Student: How does a small protein hold a surface where a greasy patch sits among both positive and negative charges? The target is a DUF1579 domain-containing protein from Aquimonas, and the binder is a 63-residue minibinder.
Target sequence: MDPSQDIDLLATLCGDWEGVTRLHAGHAAHPEHTSSAWLRCVQAGTPTRARLRYVWTFEDRIREGHLLLAVDPGSRRASGAWMDSGVGGAVGGAEVLALRGWLDESGLLRLSGQGGEGISADWTWRLELDCPEPTRLELRLYTISPQGEEELAASAEYRR
Starting binder sequence: MPETDAEAEEIARRIFRGLPGITPEAYLEEDNTVRLIVRDDDGEEIAETEISLDHFLRVALEN

A model of the two together, with the target as the first chain:
């Protein structure tokens, strides 16, 4: 995928999306959970930046998160910041995560960050953002233990 | 260890570096927490959270 299509990917995400968030039974030993979900994406001043605000429900409370993204079209390197009060608590992660990564040749945005509290402090978190069709948006959150064990902790599928 | 909001805000810039078009703000709160606010170029608040000071420092140092 050439750099101009990478910029178009972030622009095509803009708008309102409805979907489902899932918390998977992973290393955090919680029961699997499914919730209706909503996401809004807006451009952050330029086509190479986007802000995603999403809403979901956990433990009978409305939860929200924010994902700030930037992609350099020349190098395909990506930066992000993820602020989420619900997923971190459910899987023992951080409420804020600084993300670095890149947009791969298939159009998948992969971002990683390290941090957490307690026993999760040395864990890596990987966020994947994928738009396999213009009307489908997927977010996937993986945890990677210090020993390299990878598990899907949470995911969301959105449509418009 | 930040002792002022200005020092905390400088640390917050490490978390959000590489994200042009936004400005982080940080406020030291009682009970060893930091309130983080992110604004866009127009000054509008686009995100806000509270985080323990220990966690805040760890995220900033690791990035």
């Amino acid at each position: 995928m050439d750099p101009s299509q990478d910029i178009d990917l972030l622009a095509t995400l803009c708008g309102d999306w409805e979907g489902v968030t899932r918390l998977h039974a992973g290393h955090a030993a919680h029961p699997e959970h499914t919730s209706s979900a909503w996401l809004r994406c807006v451009q952050a001043g330029t086509p190479t930046r986007a802000r995603l605000r999403y809403v979901w429900t956990f433990e009978d409370r409305i939860r929200e998160g924010h994902l700030l993204l930037a992609v350099d079209p020349g190098s395909r390197r990506a930066s992000g910041a993820w602020m989420d009060s619900g997923v971190g608590g459910a899987v023992g992660g951080a409420e804020v995560l600084a993300l670095r990564g890149w947009l791969d040749e298939s159009g998948l945005l992969r971002l990683s960050g390290q941090g957490g509290e307690g026993i999760s402090a040395d864990w890596t978190w990987r966020l994947e953002l994928d738009c396999p069709e213009p009307t489908r948006l997927e977010l996937r959150l993986y945890t990677i233990s210090p020993q390299g064990e990878e598990e899907l902790a949470a995911s969301a599928e959105y449509r418009r | 260890m930040p002792e002022t909001d200005a020092e905390a805000e400088e640390i917050a810039r490490r978390i959000f570096r590489g994200l042009p078009g936004i400005t982080p703000e940080a406020y030291l709160e009682e009970d060893n927490t930091v309130r983080l606010i992110v604004r866009d170029d127009d000054g509008e608040e686009i995100a806000e959270t509270e985080i323990s000071l220990d966690h805040f420092l760890r995220v900033a140092l690791e990035n």

Tutor: That is the problem here. On the target, Leu68, Leu69, Ala81, Met83 and Val96 offer nonpolar surface, while Arg49, Arg51 and Arg100 bring positive charge and Glu95, Glu117 and Asp122 negative. A binder must cover the first and match the others. Everything we say about structure or binding comes from computed predictions; none of it has been measured.

Student: What's the predicted verdict on a variant with lysine in place of Glu50, alanine in place of Ile51 and glycine in place of Arg58?

Tutor: Indifferent: no real change is expected, so the starting design stays the current lead. In the binder's third strand, Glu50 only grazes the target's Glu95, and Lys50 does the same. Next to it, Ile51 rests against Val96, whereas Ala51 meets Glu95. In the second helix, Arg58's side chain hydrogen-bonds to the backbone of Gly116 and covers Ala121; Gly58 has no side chain to do either. Phe16 and Leu19 also lose a contact each. The contacts don't show why these losses cost so little.

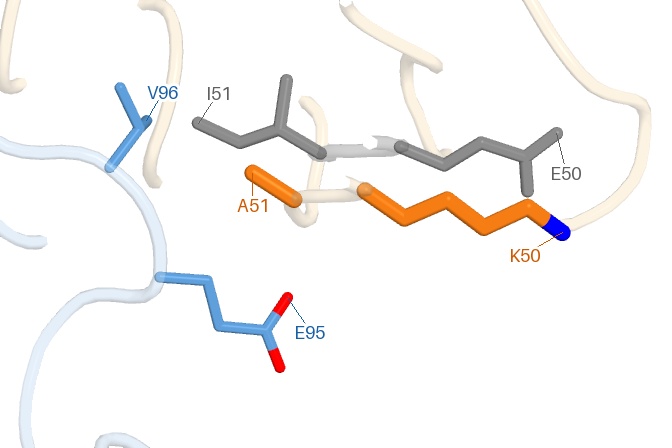
Lysine in place of Glu50 and alanine in place of Ile51, near the target's Glu95 and Val96, with old side chains gray, new ones orange and target residues blue. Throughout, dashed lines are the polar contacts of just the one model drawn; the description keeps to bonds found in a majority of the models.

Student: Would you expect tyrosine in place of Ala47 to loosen the binder's hold on the target?

Tutor: No, the predicted hold is unchanged, and the lead stays as it was. Ala47, in the third strand, sits against the target's His66 and Met83. Tyr47 keeps Met83, and its side chain hydrogen-bonds to the backbone of Glu95. Elsewhere, Leu19 gives up Ala70 and Ser79, and Ile51 gives up Val96. Gains and losses may roughly cancel.

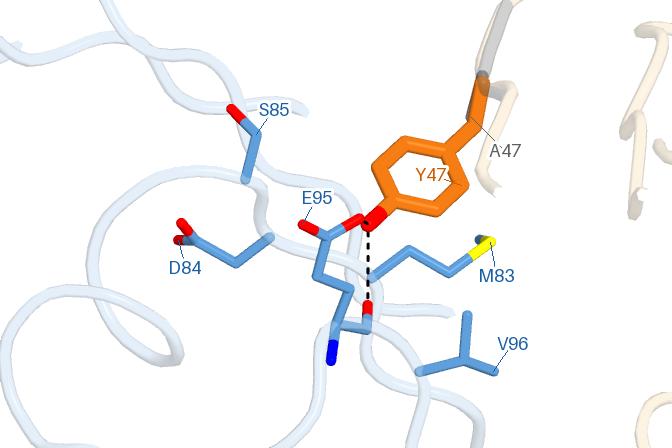
Tyrosine in place of Ala47, with the target's Met83, Asp84, Ser85, Glu95 and Val96.

Student: Suppose methionine replaced Leu19 and asparagine replaced Asp40. Would this become a poorer binder?

Tutor: Yes, a poorer one by prediction, so neither change is kept. Leu19, in a loop, is buried among the target's Leu68, Leu69, Ala70, Ser79, Gly80 and Ala81. Asp40, in another loop, forms a salt bridge with Arg51. The model finds no dependable docked arrangement for the variant, so there are no new contacts to read. Asparagine is uncharged and cannot keep the salt bridge, which may contribute, but the two changes came together and their effects can't be separated.

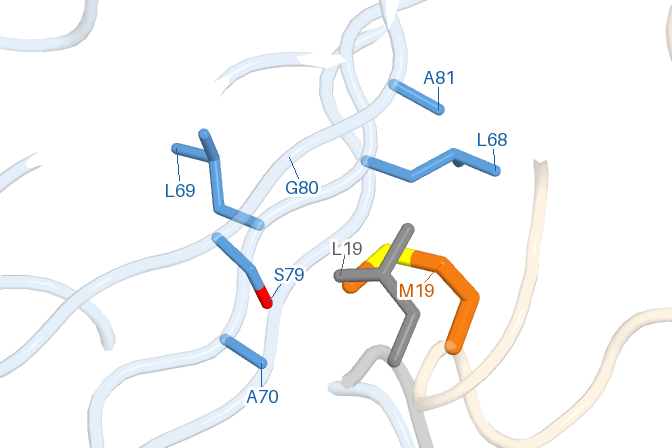
Methionine in place of Leu19, with the target's Leu68, Leu69, Ala70, Ser79, Gly80 and Ala81.

Student: How does a variant with tryptophan in place of Phe16, serine in place of Ala47 and aspartate in place of Glu48 compare with the current lead in affinity?

Tutor: It is predicted to fall short, and the lead stands. Phe16, in the first helix, lies on the target's Leu68, Ala81 and Met83. Ala47 covers His66 and Met83, while Glu48 only brushes Met83. Again no trustworthy pose emerges. Tryptophan's bulk and serine's polarity are both possible culprits in this nonpolar area, but the trial can't say which matters.

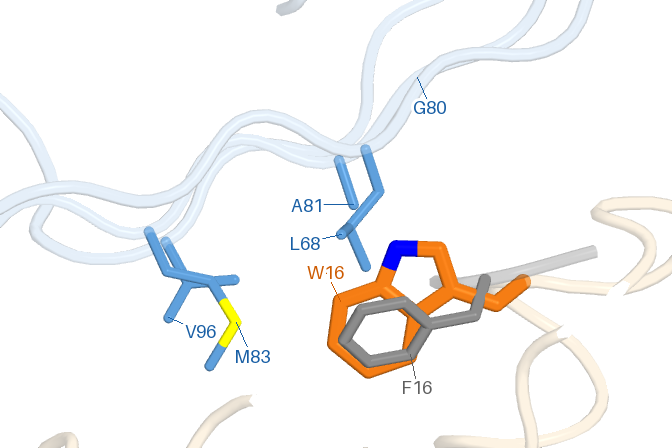
Tryptophan in place of Phe16, with the target's Leu68, Gly80, Ala81, Met83 and Val96.

Student: Could tyrosine in place of Arg17, isoleucine in place of Thr49 and asparagine in place of His55 together boost binding?

Tutor: No, predicted binding stays level, and the lead is unchanged. Arg17 is in a loop near the target's Arg100, two like charges; Tyr17 removes that clash yet keeps the hydrogen bond from its own backbone to Arg100. In the third strand, Thr49 touches Met83, while Ile49 reaches Met83, Asp84 and Glu95. In the second helix, His55 rests on Glu117; Asn55 does too, and its side chain adds a hydrogen bond to the backbone of Gly116. Leu36 loses Val96. The contacts look slightly richer, but the ranking doesn't follow them.

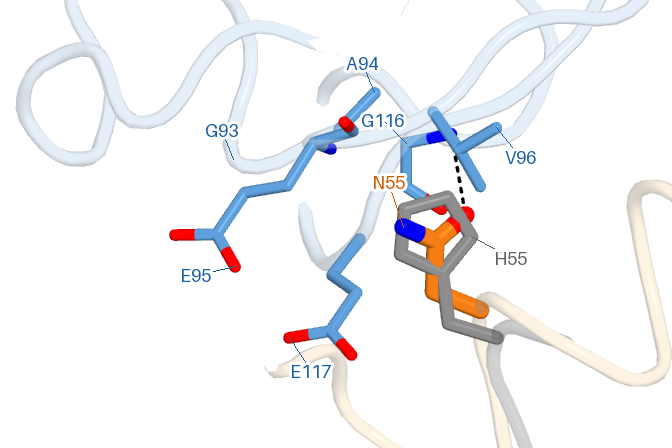
Asparagine in place of His55, with the target's Gly93, Ala94, Glu95, Val96, Gly116 and Glu117.

Student: What's the verdict on glutamate in place of Ala47, on its own?

Tutor: Unfavorable: weaker binding is predicted, and Ala47 stays. Alanine's small nonpolar side chain suits the spot against the target's His66 and Met83. With glutamate the model loses its confident docking. Since this is the only change, the loss belongs to it, probably because a charged side chain sits poorly beside Met83.

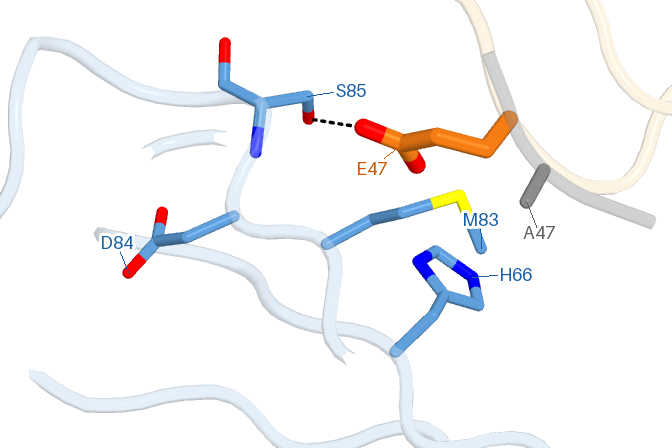
Glutamate in place of Ala47, with the target's His66, Met83, Asp84 and Ser85.

Student: Would you expect glutamate in place of Arg14, asparagine in place of Ala47 and asparagine in place of Glu50 to loosen the hold?

Tutor: Yes, it loosens in the prediction, and the lead stays put. Arg14, in the first helix, makes only light contact with the target's Arg100, and Glu50 equally light contact with Glu95. Ala47 has the most to lose, with His66 and Met83 against it. No reliable pose is found. Asparagine's polarity at 47 is a plausible cause, though the trial doesn't isolate it.

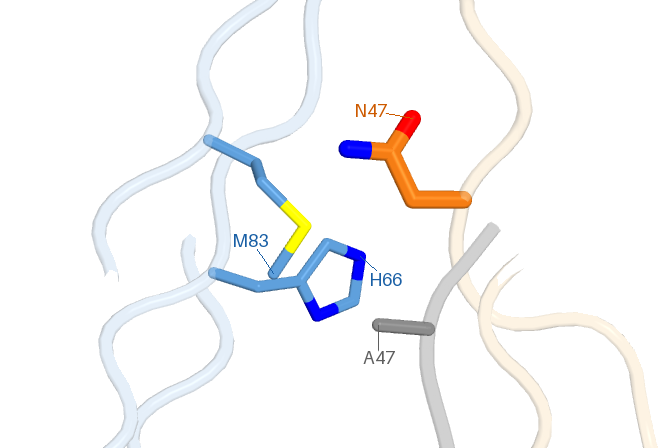
Asparagine in place of Ala47, with the target's His66 and Met83.

Student: Suppose tryptophan replaced Arg17, aspartate replaced Glu50 and threonine replaced Glu62. Would that make a poorer binder?

Tutor: No, about as good as before by prediction, so the lead doesn't move. Trp17 loses the backbone hydrogen bond to the target's Arg100, along with the like-charge neighbor, and just grazes Ser79. Asp50 touches Glu95 as faintly as Glu50 did. Near the end of the second helix, Glu62 lies against Gln114, which Thr62 scarcely reaches. These contacts seem to matter little, at least in combination.

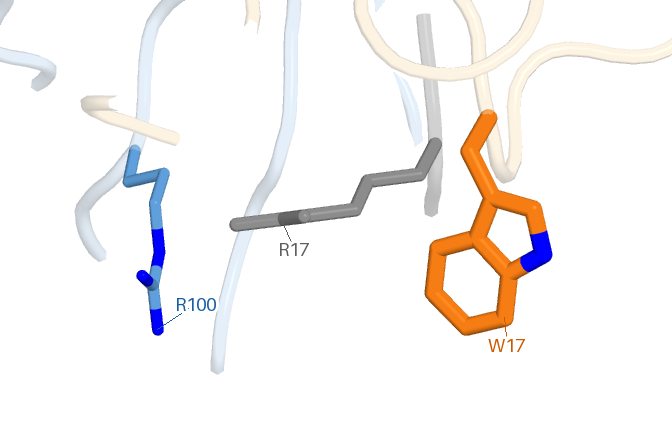
Tryptophan in place of Arg17, with the target's Arg100.

Student: How does a variant with arginine in place of Thr33 compare with the current lead?

Tutor: It is predicted to outperform it, and it becomes the new lead. Position 33 is in the binder's second strand, and neither Thr33 nor Arg33 has a steady contact with the target. The interface therefore offers no explanation, and I'd leave the gain unexplained.

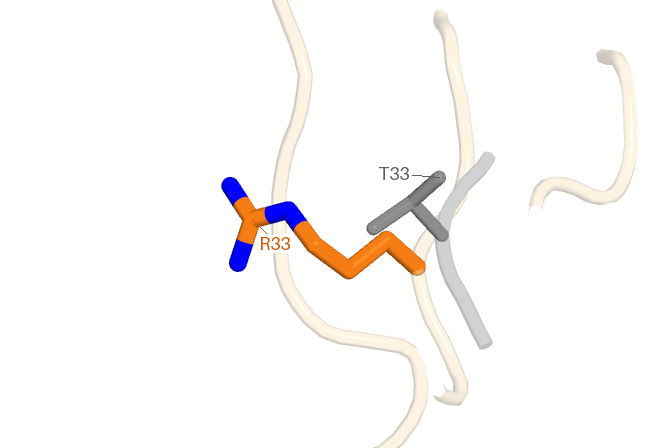
Arginine in place of Thr33, where no target residue is close enough to be drawn.

Student: Building on that, could valine in place of His55 and leucine in place of Asn63 boost binding?

Tutor: No, they likely reduce it, and by a large margin; the lead with Arg33 stands. In this lead, His55's side chain hydrogen-bonds to the backbone of the target's Val96 and lies on Gly116 and Glu117. Asn63, in the loop after the helix, covers Ala98. The variant has no dependable pose. Valine's side chain can't hydrogen-bond, a likely part of the trouble, but Leu63 came with it.

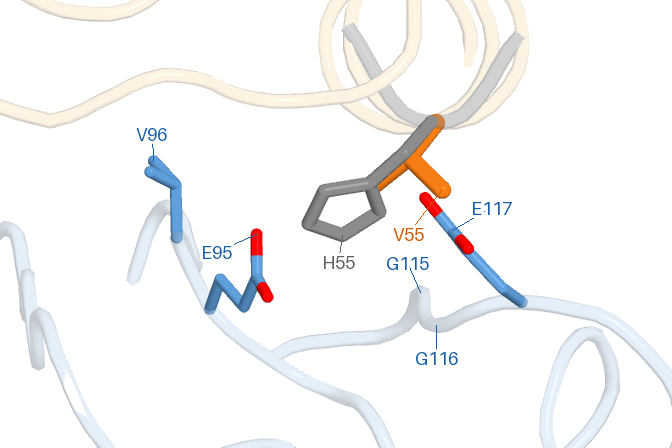
Valine in place of His55, with the target's Glu95, Val96, Gly115, Gly116 and Glu117.

Student: What's the verdict on arginine in place of Glu62?

Tutor: Favorable: stronger binding is predicted, and Arg62 joins Arg33 in the lead. Glu62 only rested on the target's Gln114. Arg62 keeps that contact, hydrogen-bonds through its side chain to the backbone of Ala121 and forms a salt bridge with Asp122. It is the sole change, and the likely reason is charge: a positive side chain now faces a negative one.

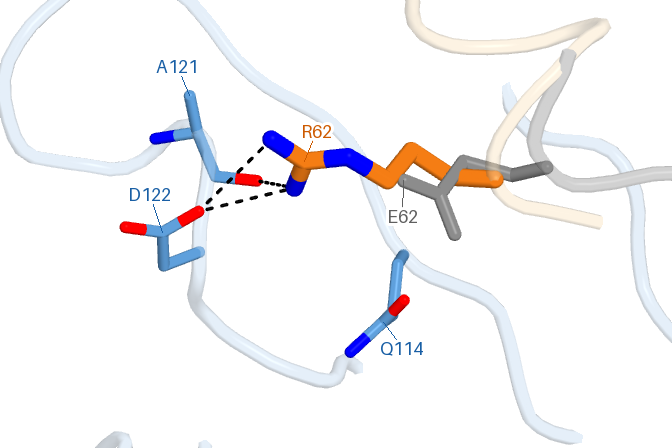
Arginine in place of Glu62, with the target's Gln114, Ala121 and Asp122.

Student: Would you expect valine in place of Leu19 and glutamine in place of His55 to loosen the hold?

Tutor: Yes, it loosens greatly in the prediction, and neither is adopted. Leu19 still fills its greasy site from Leu68 to Ala81 on the target, and His55 touches Ala94 and Glu117 while bonding to the backbone of Val96. The variant settles into no confident pose. Valine is smaller than leucine and may fill the site less well, but Gln55 could be equally to blame.

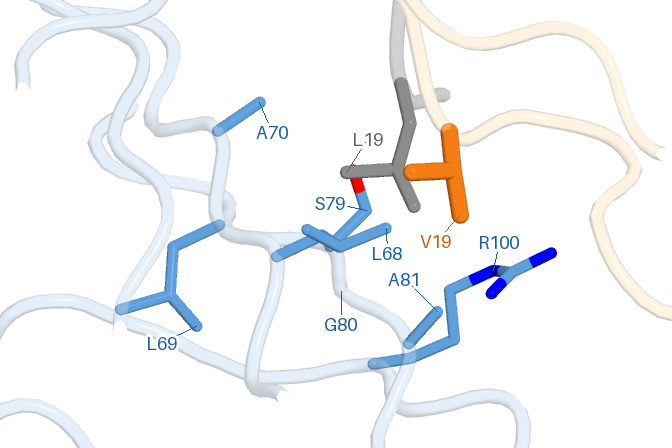
Valine in place of Leu19, with the target's Leu68, Leu69, Ala70, Ser79, Gly80, Ala81 and Arg100.

Student: Suppose leucine replaced Phe16, tyrosine replaced Gly18 and phenylalanine replaced Arg58. A poorer binder?

Tutor: Yes, a much poorer one by prediction, and the lead is kept. Phe16 covers the target's Leu68, Ala81 and Met83; Gly18, in the loop, lightly touches Ala70 and Ser79; Arg58 bonds to the backbone of Gly116 and covers Ala121. No dependable pose replaces these. Phe58 can't make arginine's hydrogen bond, but that alone is a weak explanation, since Gly58 couldn't either and its variant held level.

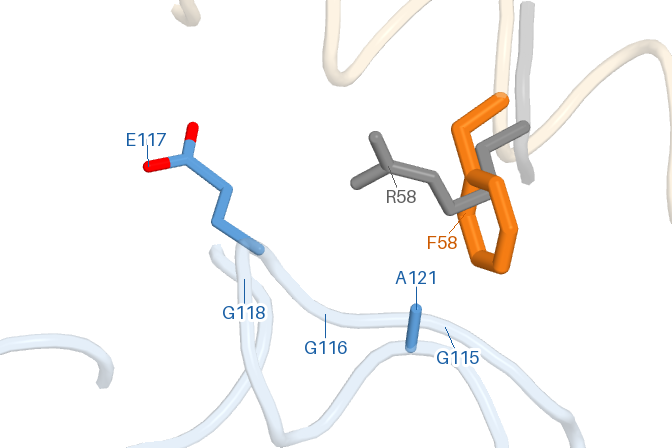
Phenylalanine in place of Arg58, with the target's Gly115, Gly116, Glu117, Gly118 and Ala121.

Student: How does glutamate in place of Arg14, alone this time, compare with the current lead?

Tutor: It is predicted to match it closely, so the lead keeps Arg14. Here Arg14's backbone hydrogen-bonds to the target's Arg100, and Glu14 merely grazes that residue. The reversed charge brings no visible salt bridge, which fits the flat result.

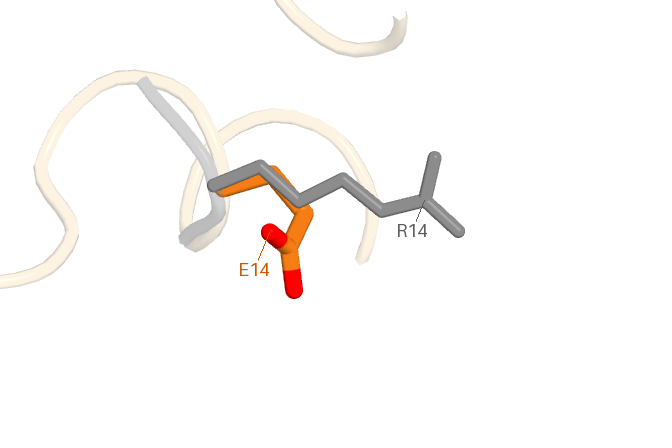
Glutamate in place of Arg14, where no target residue is close enough to be drawn.

Student: Could isoleucine in place of Thr49, asparagine in place of His55 and glutamine in place of Asn63 boost binding?

Tutor: Yes, they likely do, and all three enter the lead. Thr49 touched the target's Met83 and bonded to the backbone of Asp84; Ile49 lies against Met83, Asp84 and Ser85. Asn55 keeps His55's contacts with Ala94 and Glu117, trading the bond to Val96 for one to Glu117. Gln63 covers Ala98 as Asn63 did. Ser52's backbone gains a hydrogen bond to Glu95, while Arg17's loses its bond to Arg100. Isoleucine's larger nonpolar surface beside Met83 may help, but the credit is shared.

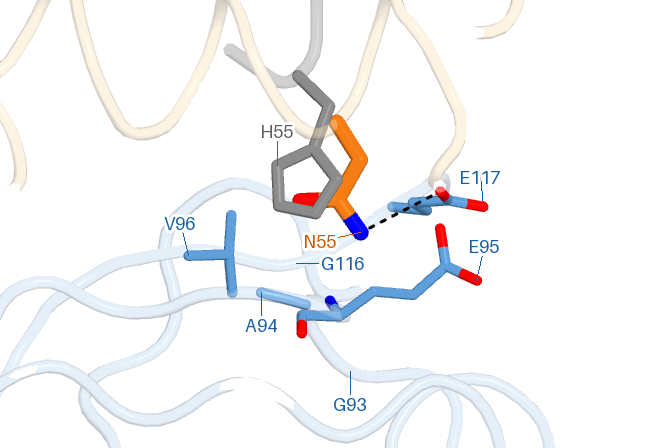
Asparagine in place of His55, with the target's Gly93, Ala94, Glu95, Val96, Gly116 and Glu117.

Student: What's the verdict on asparagine in place of Asp5 and glutamate in place of Asp41?

Tutor: Favorable: stronger binding is predicted, and both are carried forward. Position 5, in the first helix, has no steady target contact before or after. Asp41, in a loop, had none either, but Glu41 forms a salt bridge with the target's Arg49. Glutamate's longer side chain probably helps it reach, though Asn5's share is unknown.

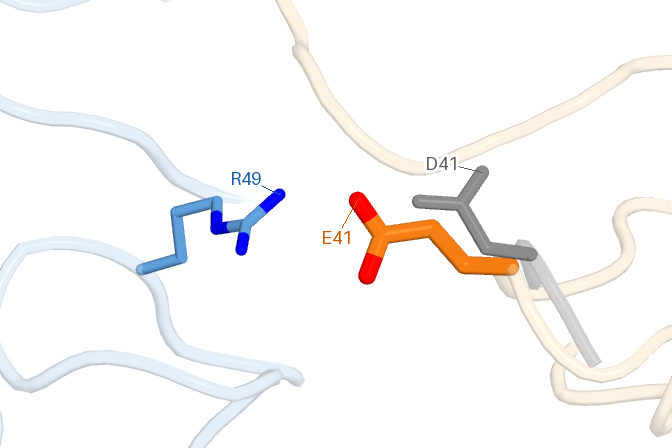
Glutamate in place of Asp41, with the target's Arg49.

Student: So where does the design end up?

Tutor: This last lead is the best overall, predicted to bind far better than the start. It carries Asn5, Arg33, Glu41, Ile49, Asn55, Arg62 and Gln63.
Final binder sequence: MPETNAEAEEIARRIFRGLPGITPEAYLEEDNRVRLIVRDEDGEEIAEIEISLDNFLRVALRQ

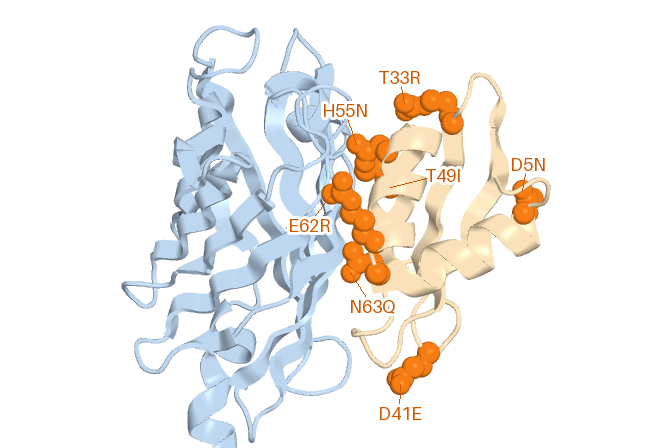
The whole final complex, target pale blue and binder pale orange, with side chains that differ from the start as orange spheres.

Student: What, then, does this target want from a binder?

Tutor: The predictions favor a nonpolar center. Phe16 and Leu19 cover the patch around the target's Leu68, Ala81 and Met83, and every variant altering either one fell, though always alongside other changes. Position 47 wants alanine, and tyrosine is tolerated; glutamate alone hurts, and serine and asparagine appeared only in weaker variants. Isoleucine looks suitable at 49.

Around that center, match charge. Arg62 facing Asp122 is the clearest case, tested alone. Glu41 with Arg49 and Asp40 with Arg51 fit the same idea, less securely. At 55, asparagine is favored in company, while valine and glutamine both appeared in much weaker variants. At 58, avoid phenylalanine provisionally; arginine makes good contacts, yet glycine was tolerated. Positions 14, 17 and 50 seem forgiving, apart from one weaker variant that also altered 47. And Arg33 is a reminder that a predicted gain can come without any contact to explain it.